Side-chain edits in a nanobody directed at an HSF-type DNA-binding domain

The target is an HSF-type DNA-binding domain-containing protein from Tetrapoda.

Target sequence: MEGASTVVSGFLAKLWALVDDSSTDDVIGWSRNGQSFSILDEQKFAKELLPKYFKHNNLSSFVRQLNMYGFHKVVAVDSGVAAPEKTMTIEFQHSFFKQGEPNLLENIKRKVQSPCFHGHILW

Starting nanobody (VHH), numbered sequentially rather than by an antibody scheme: QLQLVESGGGLVQAGGSLRLSCTASGSSYKIGWFRQGPGKEREFVAYITVSGGSTYYADSVKGRFTISRDNAKNTLYLQMNSLKSEDTAVYYCAAKRFTLSGIQEVWGKGTRVTVSS

All structures and binding outcomes described here are computational predictions, and none comes from an experiment.

The first candidate is Gly32Phe/Tyr56Ile/Thr99Gln. In the starting nanobody, which serves as the template, Gly32 grazes target Trp123, Tyr56 grazes target Ile121, and Thr99 lies at the edge of a target helix. The candidate scores far below the template and has no reliable bound model. Such light original contacts do not explain the loss.

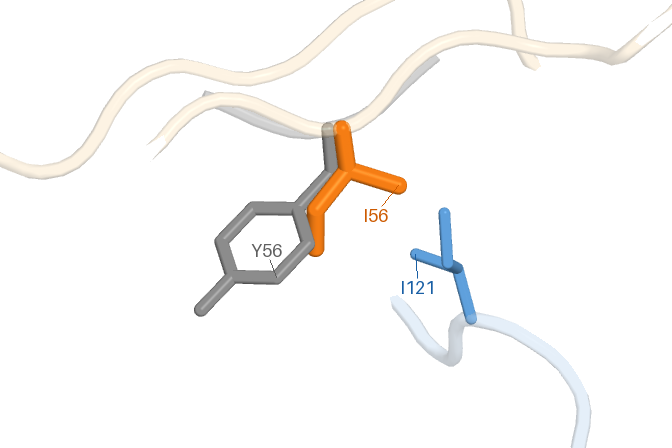
Tyr56Ile beside target Ile121, overlaid on the template pose, with the old side chain gray, the new one orange and the target blue. Each close-up shows one of several predicted models, with close polar atoms joined by dashes; the discussion ignores those that don't recur across predictions.

Gly32Glu/Ile103Thr changes the same glycine along with Ile103, which rests against target Val8. The pair is computed to be unfavorable, and its contacts are uncertain. Both edits add polarity beside hydrophobic target residues, which may carry a cost in shedding water.

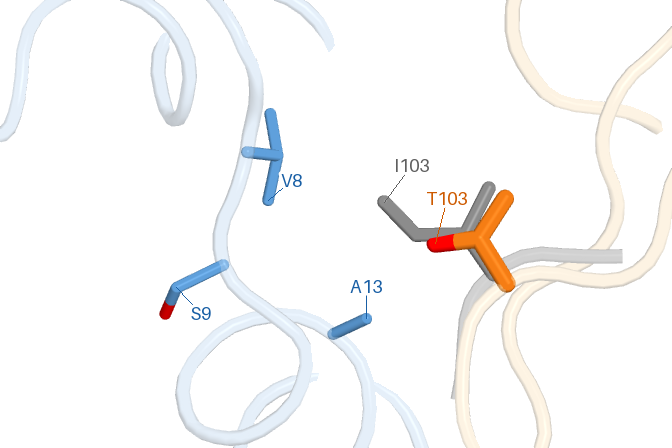
Ile103Thr overlaid on the template pose, with target Val8, Ser9 and Ala13.

In Ala94Gly/Phe98Gly, the original alanine touches target Trp123, while the phenylalanine sits among target Val8, Ala13, Trp16, Pro102 and Leu105. This candidate ranks far worse and cannot be placed with confidence. Glycine would leave that hydrophobic pocket empty, and either edit could loosen the binder's backbone.

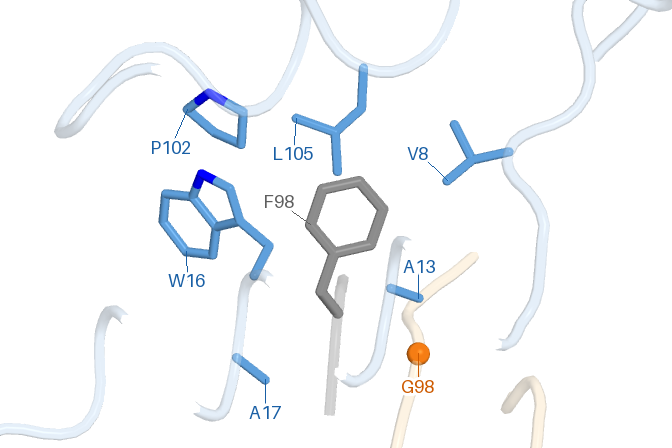
Phe98Gly overlaid on the template pose, with target Val8, Ala13, Trp16, Pro102 and Leu105.

Lys96Ile/Phe98Leu/Ile103Tyr alters the pocket phenylalanine, the isoleucine against target Val8, and Lys96, which lies along target Trp123 and hydrogen-bonds to its backbone. The edits are predicted to diminish binding sharply, leaving no dependable pose. Isoleucine cannot supply the lysine's hydrogen bond, and leucine lacks a broad aromatic face; either could contribute.

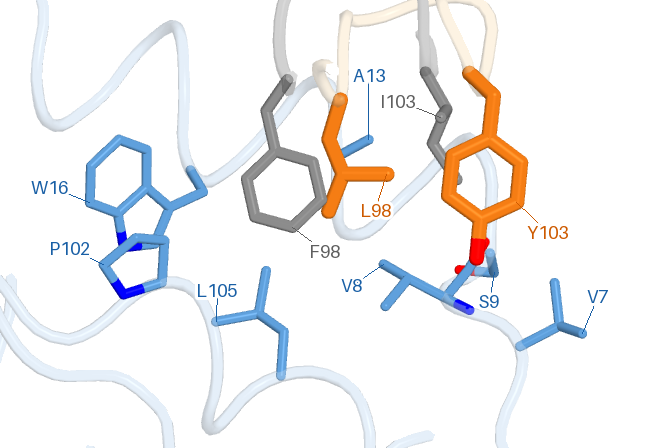
Phe98Leu/Ile103Tyr overlaid on the template pose, with target Val8, Ala13, Trp16 and Pro102.

Lys96Arg/Ile103Ser again changes the residues that meet target Trp123 and Val8. It is a much poorer predicted binder, with an unresolved interface. Arginine keeps the charge but may not reproduce the lysine's geometry, while serine gives up nonpolar surface.

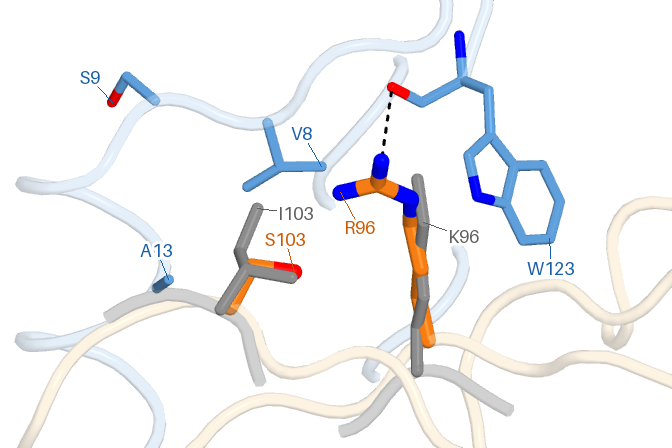
Lys96Arg/Ile103Ser with target Val8, Ser9, Ala13 and Trp123.

Next comes Lys30Trp/Lys96Tyr/Gly102Gln. Both lysines touch target Trp123, Lys30 also forms a salt bridge with target Glu106, and Gly102 skims target Ala13 and Lys14. The candidate falls far below the template in score. No trustworthy pose emerges, but tryptophan cannot form the salt bridge, and three larger side chains may crowd the interface.

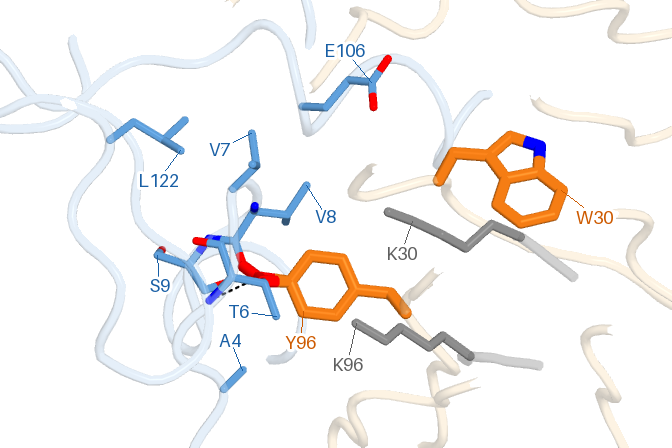
Lys30Trp/Lys96Tyr with target Ala4, Thr6, Val8, Glu106 and Leu122.

Lys30Trp/Ser51Tyr replaces the salt-bridging lysine and a serine that hydrogen-bonds to target Asn103. It ranks worse, and its placement is uncertain. Exchanging two polar partners of the target for bulky rings is a plausible cause.

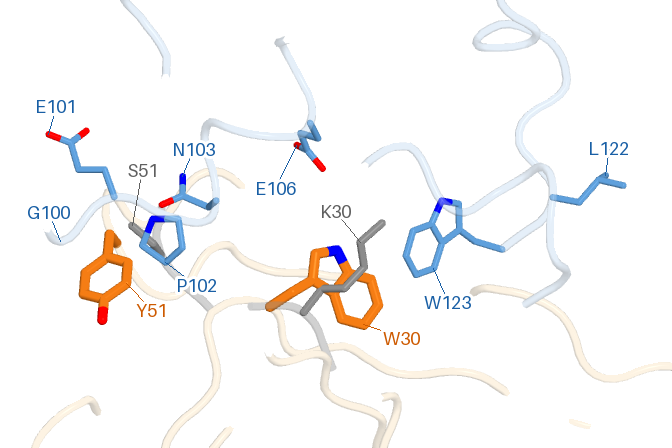
Lys30Trp/Ser51Tyr with target Gly100, Asn103, Glu106 and Trp123.

Ser51Arg/Leu100Glu edits that serine together with Leu100, which nestles against target Ala17, Leu18 and Tyr53. The combination is predicted to diminish binding. Its contacts cannot be assigned, though a carboxylate seems ill suited to this nonpolar patch, particularly with target Asp21 nearby.

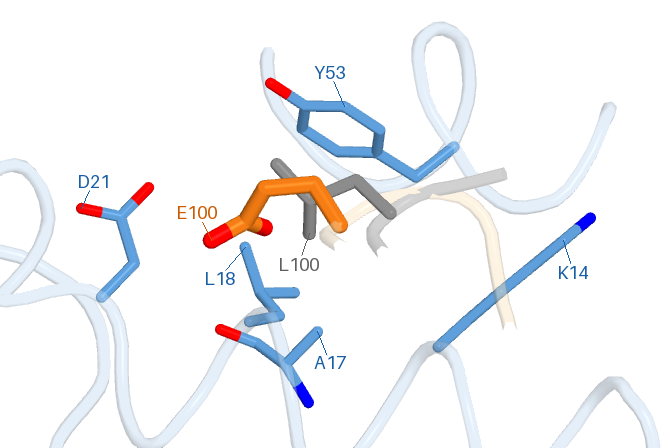
Leu100Glu overlaid on the template pose, with target Ala17, Leu18, Asp21 and Tyr53.

Lys96Arg/Thr99Leu/Ser101Phe changes the lysine bonded to target Trp123 and two residues that brush the target helix around Lys14. It is computed to be strongly unfavorable and yields no credible complex. The recurrence of Lys96Arg casts suspicion on that edit, although it is not tested alone.

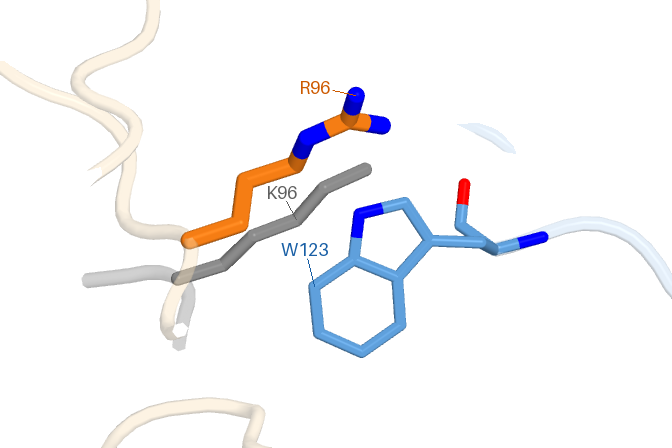
Lys96Arg overlaid on the template pose, with target Trp123.

In Ser28Val/Phe98Tyr/Leu100Val, the serine has no consistent target contact, the phenylalanine occupies the pocket, and the leucine covers target Ala17, Leu18 and Tyr53. This candidate scores above the template and replaces it. Tyr98 keeps the pocket contacts and adds a hydrogen bond to the backbone of target Pro102. Val100 meets target Lys52 and Tyr53, while Val28 still has no steady partner. Elsewhere, binder Thr49 now touches target Asn103, to which the backbone of binder Tyr29 also hydrogen-bonds. A hydroxyl added without sacrificing the ring is an attractive explanation, but the edits cannot be credited separately.

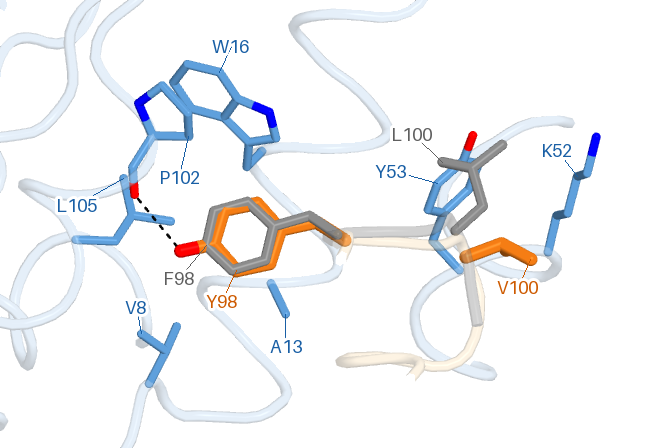
Phe98Tyr/Leu100Val with target Val8, Trp16, Lys52, Tyr53 and Pro102.

On this new template, Gly32Leu/Thr49Ser/Tyr56Pro changes the threonine against target Asn103 and the residues grazing target Trp123 and Ile121. The result ranks far worse, without a reliable pose. Proline may distort the binder's backbone, and serine lacks a methyl group that may help packing.

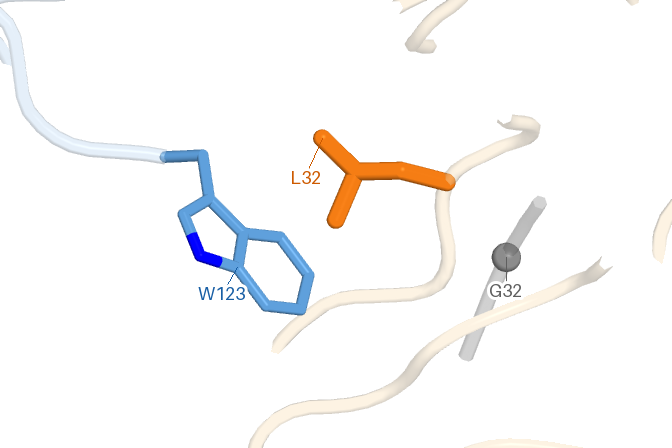
Gly32Leu with target Trp123.

Tyr98Asp/Gly102Arg replaces the pocket tyrosine and the glycine near target Ala13 and Lys14. Predicted binding is greatly diminished, and the interface is undefined. Aspartate would bring charge into a hydrophobic pocket, while arginine might be repelled by target Lys14.

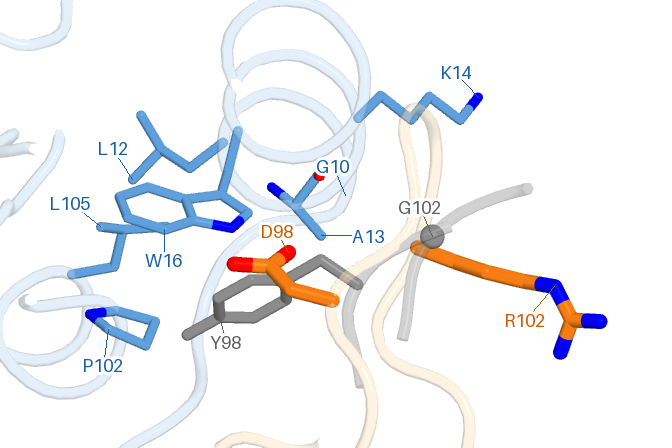
Tyr98Asp/Gly102Arg overlaid on the template pose, with target Ala13, Lys14, Trp16 and Pro102.

Gly32Leu/Tyr47Phe/Gly102Thr alters both lightly contacting glycines and Tyr47, which leans on target Trp123 and hydrogen-bonds to the backbone of target Leu122. It scores far below the template. With no dependable structure, the lost hydroxyl and the bulk added at either glycine all remain possible causes.

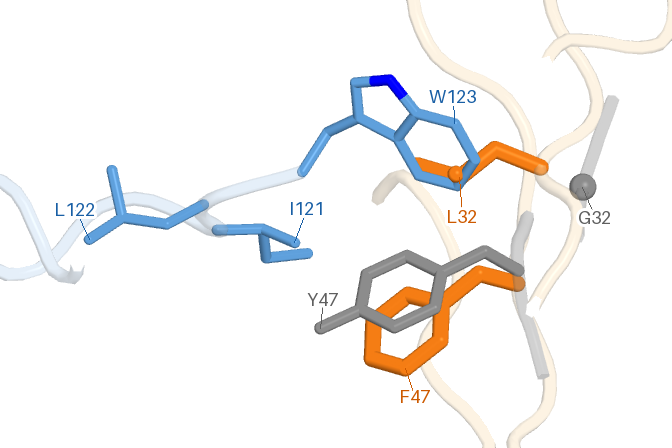
Gly32Leu/Tyr47Phe overlaid on the template pose, with target Ile121, Leu122 and Trp123.

Tyr29Asn/Thr49Gln/Tyr98Met changes the pocket tyrosine, the threonine on target Asn103, and Tyr29, which lies across target Pro102 and Asn103. The candidate is a far poorer predicted binder and lacks a convincing pose. Removing both rings around target Pro102 probably costs packing that a flexible methionine cannot restore.

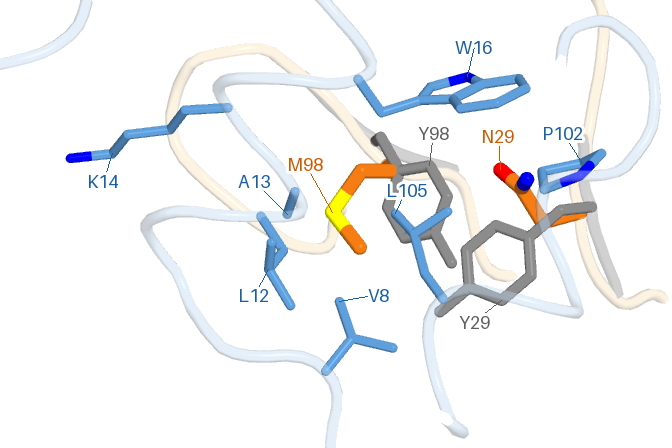
Tyr29Asn/Tyr98Met overlaid on the template pose, with target Val8, Trp16, Pro102 and Leu105.

In Ile31Met/Thr49Ile/Ile103Leu, the original residues respectively graze target Trp123, touch target Asn103 and rest on target Val8. The set is computed to be favorable and becomes the template. Met31 remains marginal, Ile49 keeps the contact with target Asn103, and Leu103 only skims target Thr6 and Ala13. Binder Tyr29 and Ser51 lose their hydrogen bonds to target Asn103, but Ser51 gains one to the backbone of target Gly100, and binder Lys96 gains one to target Ser5. The edited residues' own contacts explain little, so the benefit may be indirect.

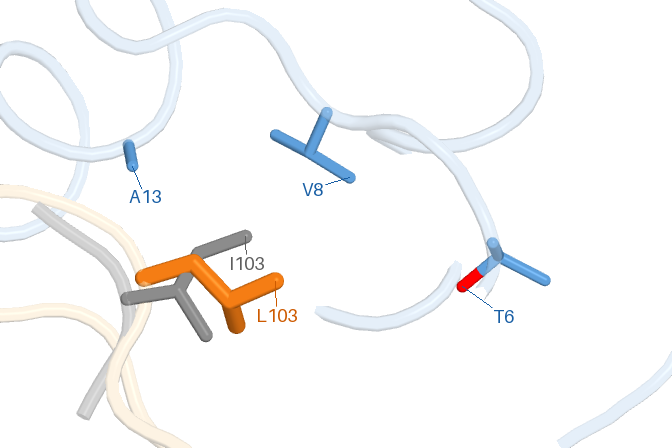
Ile103Leu with target Thr6, Val8 and Ala13.

Gly32Ile/Val100Leu changes the glycine beside target Trp123 and the valine against target Lys52 and Tyr53. The pair is predicted to boost binding and is carried forward. Leu100 again covers target Ala17, Leu18 and Tyr53, while Ile32 lightly touches target Ala4. The pose shifts, and binder Lys30, Phe34 and Tyr47 no longer pack against target Trp123. Leucine's longer reach may help, and the rearrangement may explain why a side chain at position 32 is accommodated here, although neither edit is isolated.

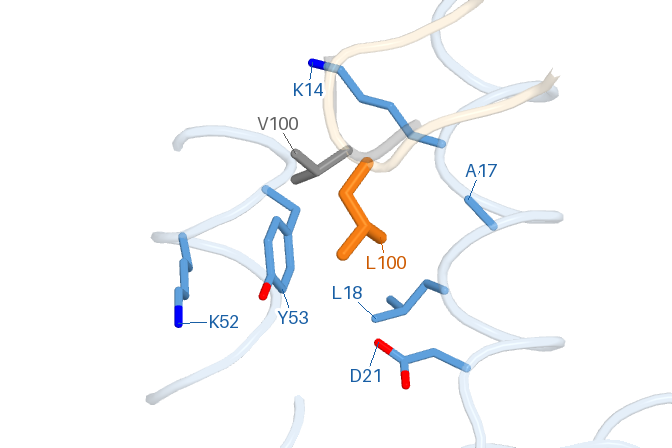
Val100Leu with target Ala17, Leu18, Lys52 and Tyr53.

This last candidate is the best overall. It carries Ser28Val/Ile31Met/Gly32Ile/Thr49Ile/Phe98Tyr/Ile103Leu and ranks far better than the starting nanobody, with an interface predicted at moderate confidence.

Final sequence: QLQLVESGGGLVQAGGSLRLSCTASGSVYKMIWFRQGPGKEREFVAYIIVSGGSTYYADSVKGRFTISRDNAKNTLYLQMNSLKSEDTAVYYCAAKRYTLSGLQEVWGKGTRVTVSS

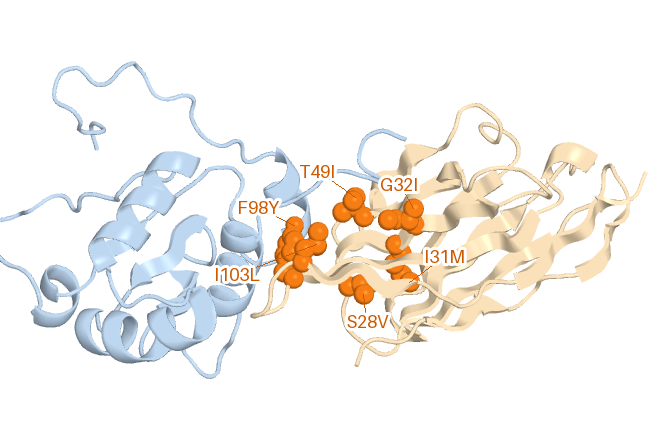
The final complex, with the target pale blue, the binder pale orange and side chains that differ from the start as orange spheres.

The predictions favor a binder that covers two hydrophobic sites. An aromatic ring at position 98 fills the pocket of target Val8, Ala13, Trp16, Pro102 and Leu105, where tyrosine can also bond to the backbone. An aliphatic residue at position 100 meets target Tyr53, with leucine also reaching target Ala17 and Leu18. Alongside these, binder Lys30 pairs with target Glu106, Tyr29 bonds to that glutamate and covers target Pro102, Ile49 rests on target Asn103, and the small Ser51 bonds to the backbone of target Gly100.

The remaining contacts are less certain, because they move from the target's C-terminal tail to its N-terminal segment. In the final model, binder Lys96 hydrogen-bonds to the backbone of target Ala4 and Thr6, while the rings of binder Phe44 and Tyr47 together cover target Met1, Gly3 and Ala4. The predictions disfavor candidates that remove the ring at position 98, replace Lys30 or Lys96, enlarge Ser51 or Gly102, or put charge at position 100 or polar groups at position 103. Since every edit is made in combination, these preferences remain inferences.